Target, glycine dehydrogenase from Neisseriales (possibly a single domain): MNDQVRPLAVDQAAVRRLADQVLGQVPALLDAAGKYLTEVQQQKLDSHVLAMARRSLSGEGLPDFDKSLFDEISDTTRRLSDAVVALFGNLPEEEALLLSIHFEMAKNKA

Starting nanobody: QWQLVESGGGLVQAGGSLRLSCTASGFSITFRHMGWYRQTAGNEREWVAWISWKGRAKYADSVKGRFTISRDNAKNTVYLQMNSLKPEDTAVYYCAAISLAQVIEPDFSYWGQGTPVTVSS

Computed backbone of the complex, before any changes:
Amino acid sequence: MNDQVRPLAVDQAAVRRLADQVLGQVPALLDAAGKYLTEVQQQKLDSHVLAMARRSLSGEGLPDFDKSLFDEISDTTRRLSDAVVALFGNLPEEEALLLSIHFEMAKNKA
Amino acid sequence: QWQLVESGGGLVQAGGSLRLSCTASGFSITFRHMGWYRQTAGNEREWVAWISWKGRAKYADSVKGRFTISRDNAKNTVYLQMNSLKPEDTAVYYCAAISLAQVIEPDFSYWGQGTPVTVSS
Repeated sequence: MNDQVRPLAVDQAAVRRLADQVLGQVPALLDAAGKYLTEVQQQKLDSHVLAMARRSLSGEGLPDFDKSLFDEISDTTRRLSDAVVALFGNLPEEEALLLSIHFEMAKNKA
Repeated sequence: QWQLVESGGGLVQAGGSLRLSCTASGFSITFRHMGWYRQTAGNEREWVAWISWKGRAKYADSVKGRFTISRDNAKNTVYLQMNSLKPEDTAVYYCAAISLAQVIEPDFSYWGQGTPVTVSS
């Protein structure tokens, strides 16, 4: 009997729609935190959120990583990251750690 | 091309000092943990010192009080000040950088080529 591992099938349009829904809420969250992203930073955030959306819809988990690497992420950034992760409804808390660097690197408004 | 380049190694007498530098090109160290490791022939690399992206340093017990790690993000450089050197500090010293943004990627750490340090008695 063949033991075949199949990737979970994911509707790419649904992935894009979910990512866009989440990304659409990020500007208000950044603005409330007094932050903004450059165009390059926005592109990197877009790619990251698309990957999160894919994991949300496919059920694929995160690989193991050393969470202590994120011990010094600011509380403000962590709360912002938690808020964005919560928009998916079904992602583990560890997603907030990986997402957080995008917000920690964000520029402060004047 | 992304590189870490170590410098400052050489031959020094026991009790002496050396300052190692590690300069990154092609990427910024600003949001990266940085570390120094050392290796002697036939052995695994040994951790020496670590500095977080916010500047918090940690040291192996064998070098505490003698070695100081520091970073200058504006110069894209990490330093290892080595004082009171002993013959057992003889090794090739390697710099490493770990990206928080890519921690789950297979090659999330970068290593330099190494700089040899010889401490004569």

The site was mostly helical. The nanobody's CDR1 and CDR3 covered a hydrophobic patch formed by target Pro63, Phe65, Leu69, Phe70, Leu98, Ile101 and Met105, while CDR2 met the target's acidic Glu72 and Glu104. Numbering is sequential along each chain. All structures and binding changes were computed from modelled interfaces, not measured.

Round 1 combined F31Y, S52H, W53L and K54H. Binder Phe31 had rested on target Ile101 and Met105, while Ser52, Trp53 and Lys54 all engaged target Glu72. Predicted binding seemed far weaker than the baseline's. The variant could not be placed reliably, perhaps because three contacts with that glutamate were altered at once.

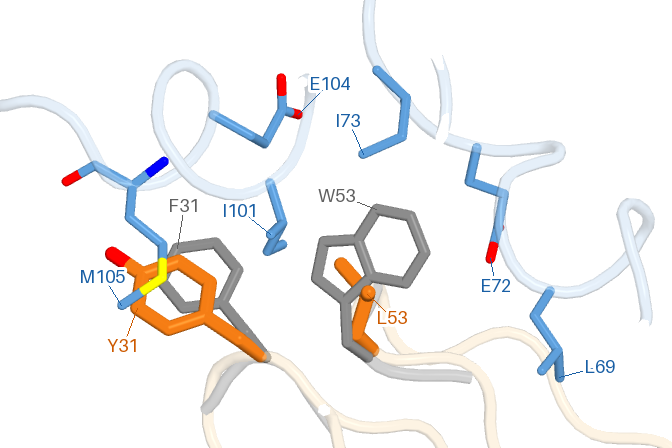
F31Y and W53L laid onto the baseline pose, with old side chains gray, new ones orange, and target residues including Glu72, Ile101 and Met105 blue. In every panel, a dashed line is a polar contact in that particular model; a bond that most other predictions lack is treated as absent in the text.

Round 2 made S52G alone, where binder Ser52 had hydrogen-bonded to target Glu72. The binding outlook was likely negative. No dependable pose emerged; with the neighbouring residues unchanged, probably nothing made up for the missing hydroxyl.

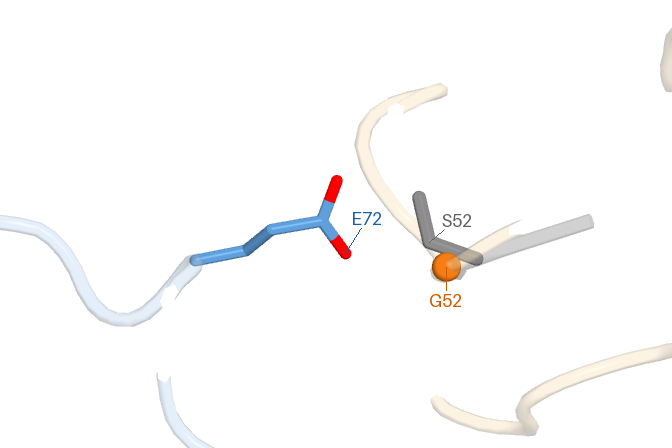
S52G beside target Glu72.

Round 3 tried S52Y, replacing the same partner of target Glu72. Judged against the baseline, it conferred diminished predicted binding. Its contacts were uncertain, but an aromatic ring may have been too large for the serine's space.

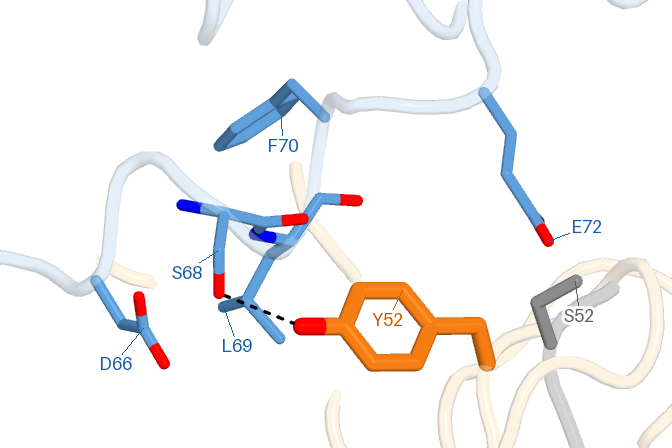
S52Y with target Leu69, Phe70 and Glu72.

Round 4 brought W53V, K58Y and Q102K. Binder Trp53 had lain against target Glu72 and Ile73, and the other two had no lasting contacts. The edits rendered the binder far less potent in the prediction. Without a trustworthy pose, the cause stayed unclear.

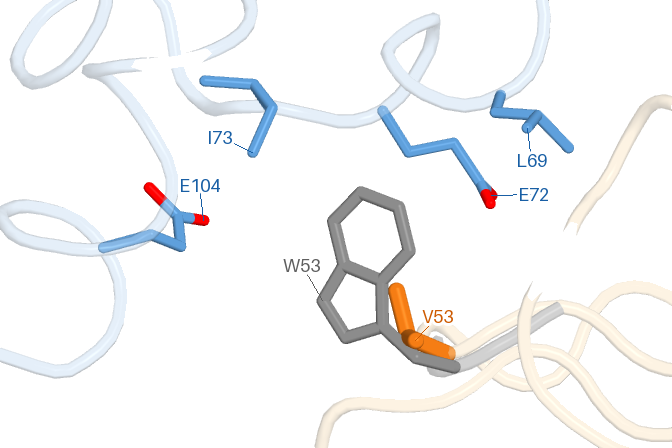
W53V laid onto the baseline pose near target Glu72 and Ile73.

Round 5 combined F31Y, R56K, A101L and I104L. Binder Phe31 had touched target Ile101 and Met105, and binder Ile104 target Pro63, Phe65 and Leu98. Binder Arg56 and Ala101 had only grazed target Glu72 and Ile101, respectively. The predicted call was enhanced binding, and this became the baseline. Binder Leu101 now reached target Ile101, His102 and Met105, while the other edited positions kept their partners. Binder Val103 gained target Leu98, and binder Lys54 lost its hydrogen bond to the target Glu72 backbone. Fuller hydrophobic packing plausibly helped, though no edit was isolated.

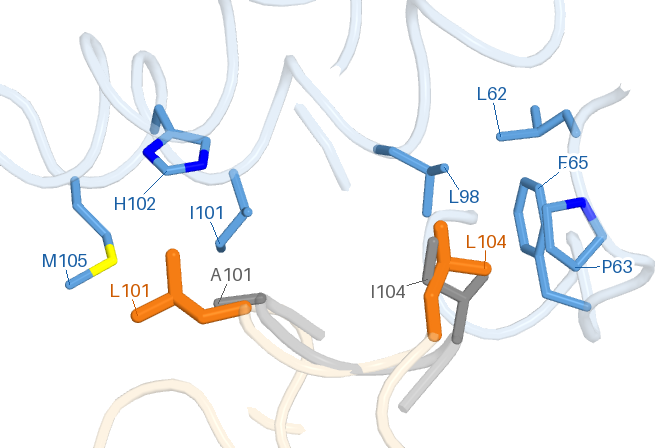
I104L and A101L with target Pro63, Phe65, Leu98, Ile101, His102 and Met105.

Round 6 made Y31D, S52V, K54I and L101I. Binder Tyr31 and Leu101 had shared target Ile101 and Met105, and binder Ser52 and Lys54 had met target Glu72. Computed binding strength fell far below the baseline's. No pose was convincing; a charge facing hydrophobic surface and nonpolar groups facing a glutamate were both plausible mismatches.

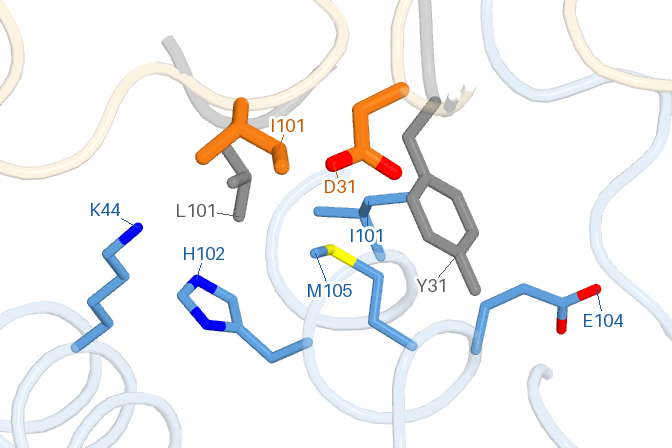
L101I and Y31D laid onto the baseline pose near target Ile101, His102 and Met105.

Round 7 tried T30D in CDR1, where binder Thr30 had no consistent contact. The predicted outlook was positive, and the edit was kept. Asp30 made no steady contact either, so the contacts did not explain the gain.

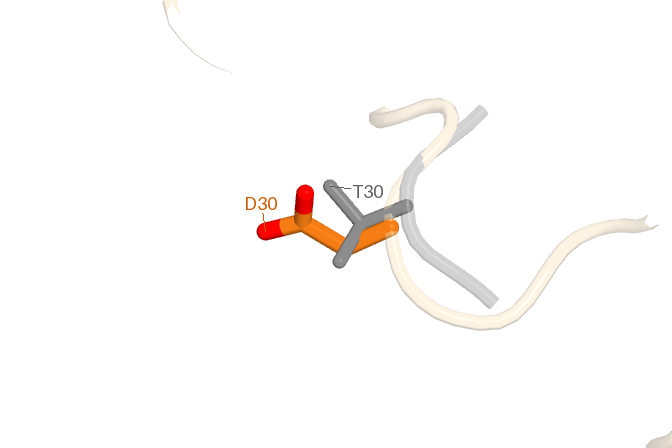
T30D, with no target residue near enough to draw.

Round 8 tested K58Y alone in CDR2, where binder Lys58 had no regular target partner. Against the baseline, it diminished modelled binding. Tyr58 found no partner either, although binder Phe108 gained contact with target Leu69. These contacts left the decline unexplained.

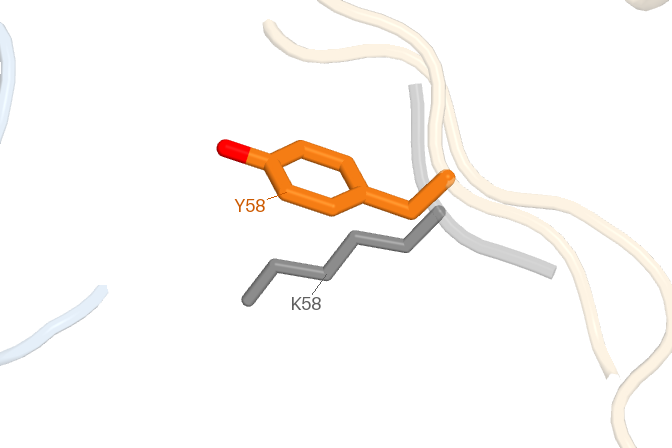
K58Y, with no target residue within drawing range.

Round 9 combined Y31R, W53Q and L104Y. Binder Tyr31 had touched target Ile101, Glu104 and Met105; Trp53, target Glu72, Ile73 and Glu104; and Leu104, target Pro63, Phe65 and Leu98. The set was predicted to make the binder far less potent. Its placement was unresolved, but all three replacements were more polar, which may have weakened packing.

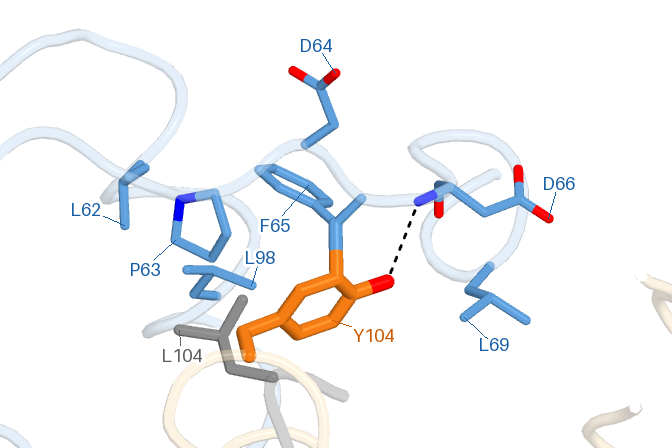
L104Y among target Leu62, Pro63, Phe65 and Leu98.

Round 10 made S52T, L100G, L101I and L104Y. Binder Ser52 had bonded to target Glu72, and the three leucines had covered the hydrophobic patch, with Leu100 on target Leu69, Phe70 and Ile101. The predicted call was sharply reduced binding. The model found no reliable arrangement, possibly because CDR3 lost one packing side chain and had two reshaped.

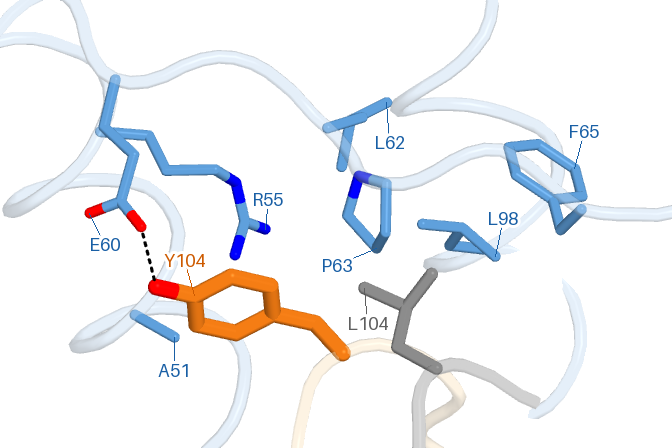
L104Y with target Arg55, Pro63, Phe65 and Leu98.

Round 11 brought W53A, K54R and F108M. Binder Trp53 had contacted target Glu72, Ile73 and Glu104, and Lys54 target Glu72, while binder Phe108 had no steady partner. Modelled binding seemed much weaker than the baseline's. New contacts could not be assigned, though alanine may have left too little side chain at position 53.

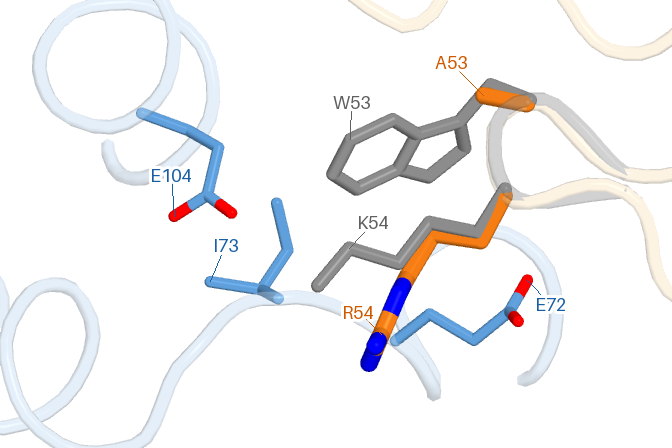
K54R and W53A laid onto the baseline pose beside target Glu72, Ile73 and Glu104.

Round 12 combined W50S, S52Y and L101N. Binder Trp50 had leaned on target Leu69, Ser52 had bonded to target Glu72, and Leu101 had covered target Ile101, His102 and Met105. The computed outlook was strongly negative. The pose was uncertain; losing two hydrophobic side chains probably compounded a tyrosine already unfavorable alone.

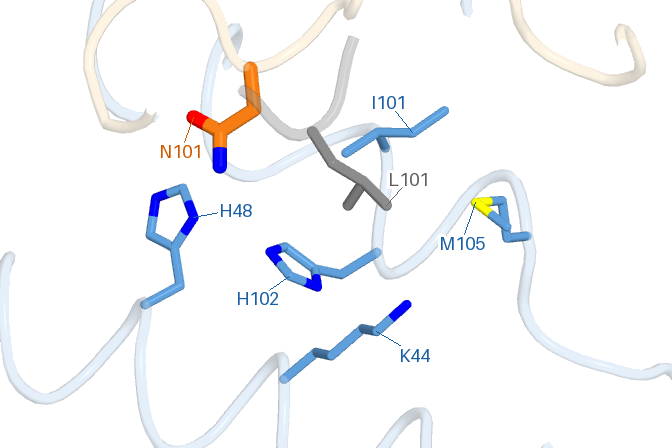
L101N near target Lys44, Ile101, His102 and Met105.

Round 13 made H33R, S52G and W53V. Binder His33 had touched target Leu69 and hydrogen-bonded to its backbone, Ser52 had bonded to target Glu72, and Trp53 had spanned target Glu72, Ile73 and Glu104. Judged against the baseline, the trio conferred improved predicted binding and was carried forward.

Binder Arg33 stayed on target Leu69 without the hydrogen bond, and binder Gly52 only brushed target Glu72. Binder Val53 settled against target Ile101 and Met105, and its backbone and that of binder Lys54 bonded to target Glu72. Lys54 also gained target Glu104, which binder Tyr31 left while gaining a hydrogen bond to target Gln41. Binder Leu101 lost target Ile101 and Met105. S52G had fared worse alone, and W53V in other company, so the benefit appeared to depend on context. Two smaller residues together may have let CDR2 offer its backbone amides to the carboxylate.

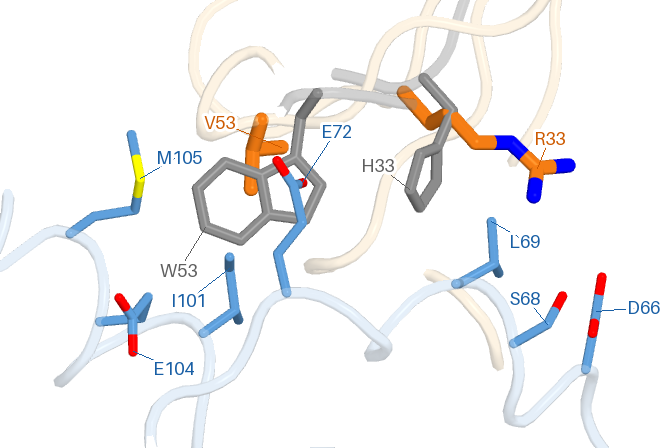
W53V and H33R with target Leu69, Glu72, Ile101 and Met105.

Round 14 tried Y31R, G55D and L104F. Binder Tyr31 had engaged target Gln41, Lys44, Ile101 and Met105; the Gly55 backbone, target Glu72; and Leu104, target Leu62, Pro63, Phe65 and Leu98. The edits left the binder far less potent in the model. No credible pose resulted. Aspartate may have repelled target Glu72, and the other replacements may have fitted the hydrophobic surface poorly.

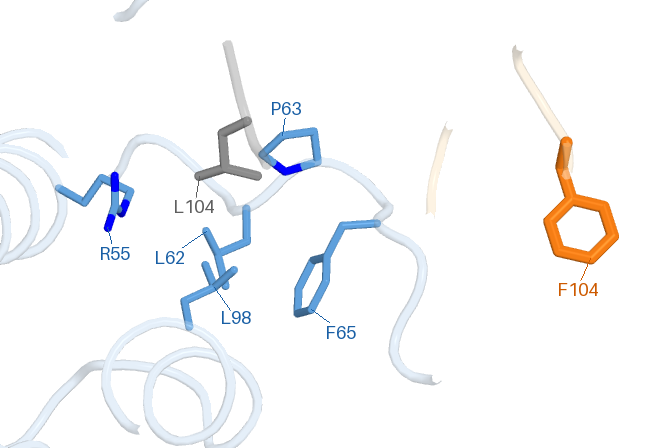
L104F laid onto the baseline pose among target Leu62, Pro63, Phe65 and Leu98.

Round 15 combined G52N, V53Y and K54H. Binder Gly52 had skimmed target Glu72, which the Val53 and Lys54 backbones held, and Val53 had also touched target Ile101 and Met105. The predicted call was greatly reduced binding. Binder Asn52 still barely reached target Glu72, Tyr53 lay across target Ile73, Ile101, Glu104 and Met105, and His54 hydrogen-bonded to target Glu104. However, binder Gly55 and Lys56 lost their backbone bonds to target Glu72, and binder Lys58 switched its salt bridge from target Asp71 to Glu72. The added bulk probably displaced the loop, costing more than the new contacts returned.

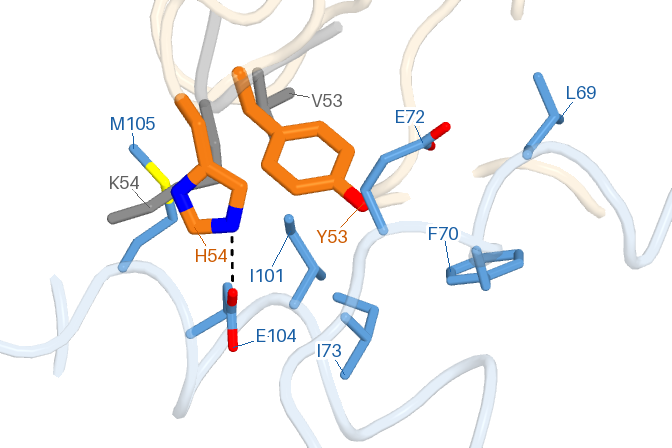
V53Y and K54H with target Glu72, Ile73, Ile101, Glu104 and Met105.

Round 16 made D30L, K56R and L100E. Binder Asp30 had grazed target Met105, Lys56 had held target Glu72, and Leu100 had sat on target Leu69, Phe70 and Ile101. Expected binding strength was far lower than the baseline's. The variant could not be positioned with confidence; burying a charge at position 100 was a plausible cause.

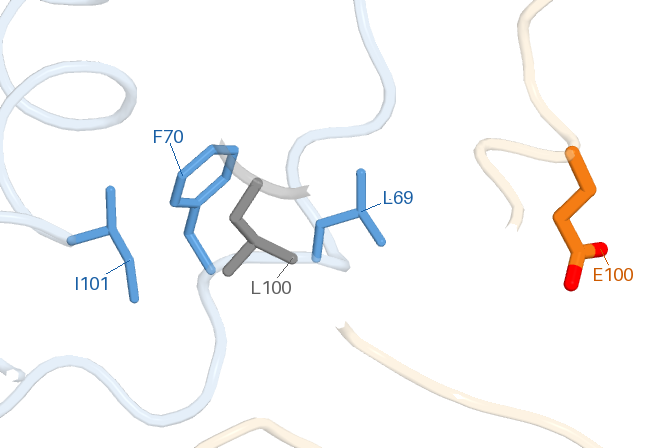
L100E laid onto the baseline pose against target Leu69, Phe70 and Ile101.

The best design came from round 13 and carried T30D, F31Y, H33R, S52G, W53V, R56K, A101L and I104L. Its interface was modelled confidently, and its predicted binding was far better than the starting nanobody's.

Final nanobody: QWQLVESGGGLVQAGGSLRLSCTASGFSIDYRRMGWYRQTAGNEREWVAWIGVKGKAKYADSVKGRFTISRDNAKNTVYLQMNSLKPEDTAVYYCAAISLLQVLEPDFSYWGQGTPVTVSS

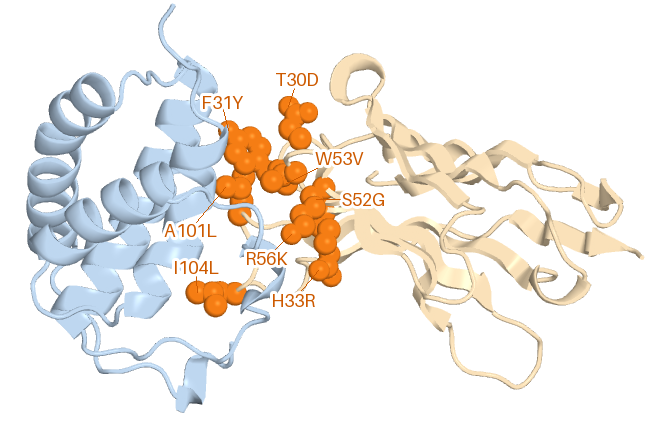
The whole final complex, with the target pale blue, the binder pale orange and side chains that differ from the start as orange spheres.

Overall, the predictions favored aliphatic CDR3 side chains on the target's hydrophobic patch: binder Leu100, Val103 and Leu104, with Leu101 alongside on target Lys44 and His102. They favored an aromatic residue at binder position 31 over target Ile101 and Met105, where tyrosine could also bond to target Gln41. In CDR2 they preferred compact Gly52 and Val53, introduced together with Arg33 in CDR1, and a backbone at positions 53 to 56 that hydrogen-bonded to target Glu72. Binder Lys58, finally paired with target Asp71, was preferred to tyrosine, and binder Asp30 helped for no evident structural reason.

The predictions disfavored bulk at binder position 52, charge at 31, 55 or 100, aromatic rings at 104, and small or polar replacements for the CDR3 leucines. Apart from tyrosine at 52, these warnings came from combined edits, so each is tentative on its own.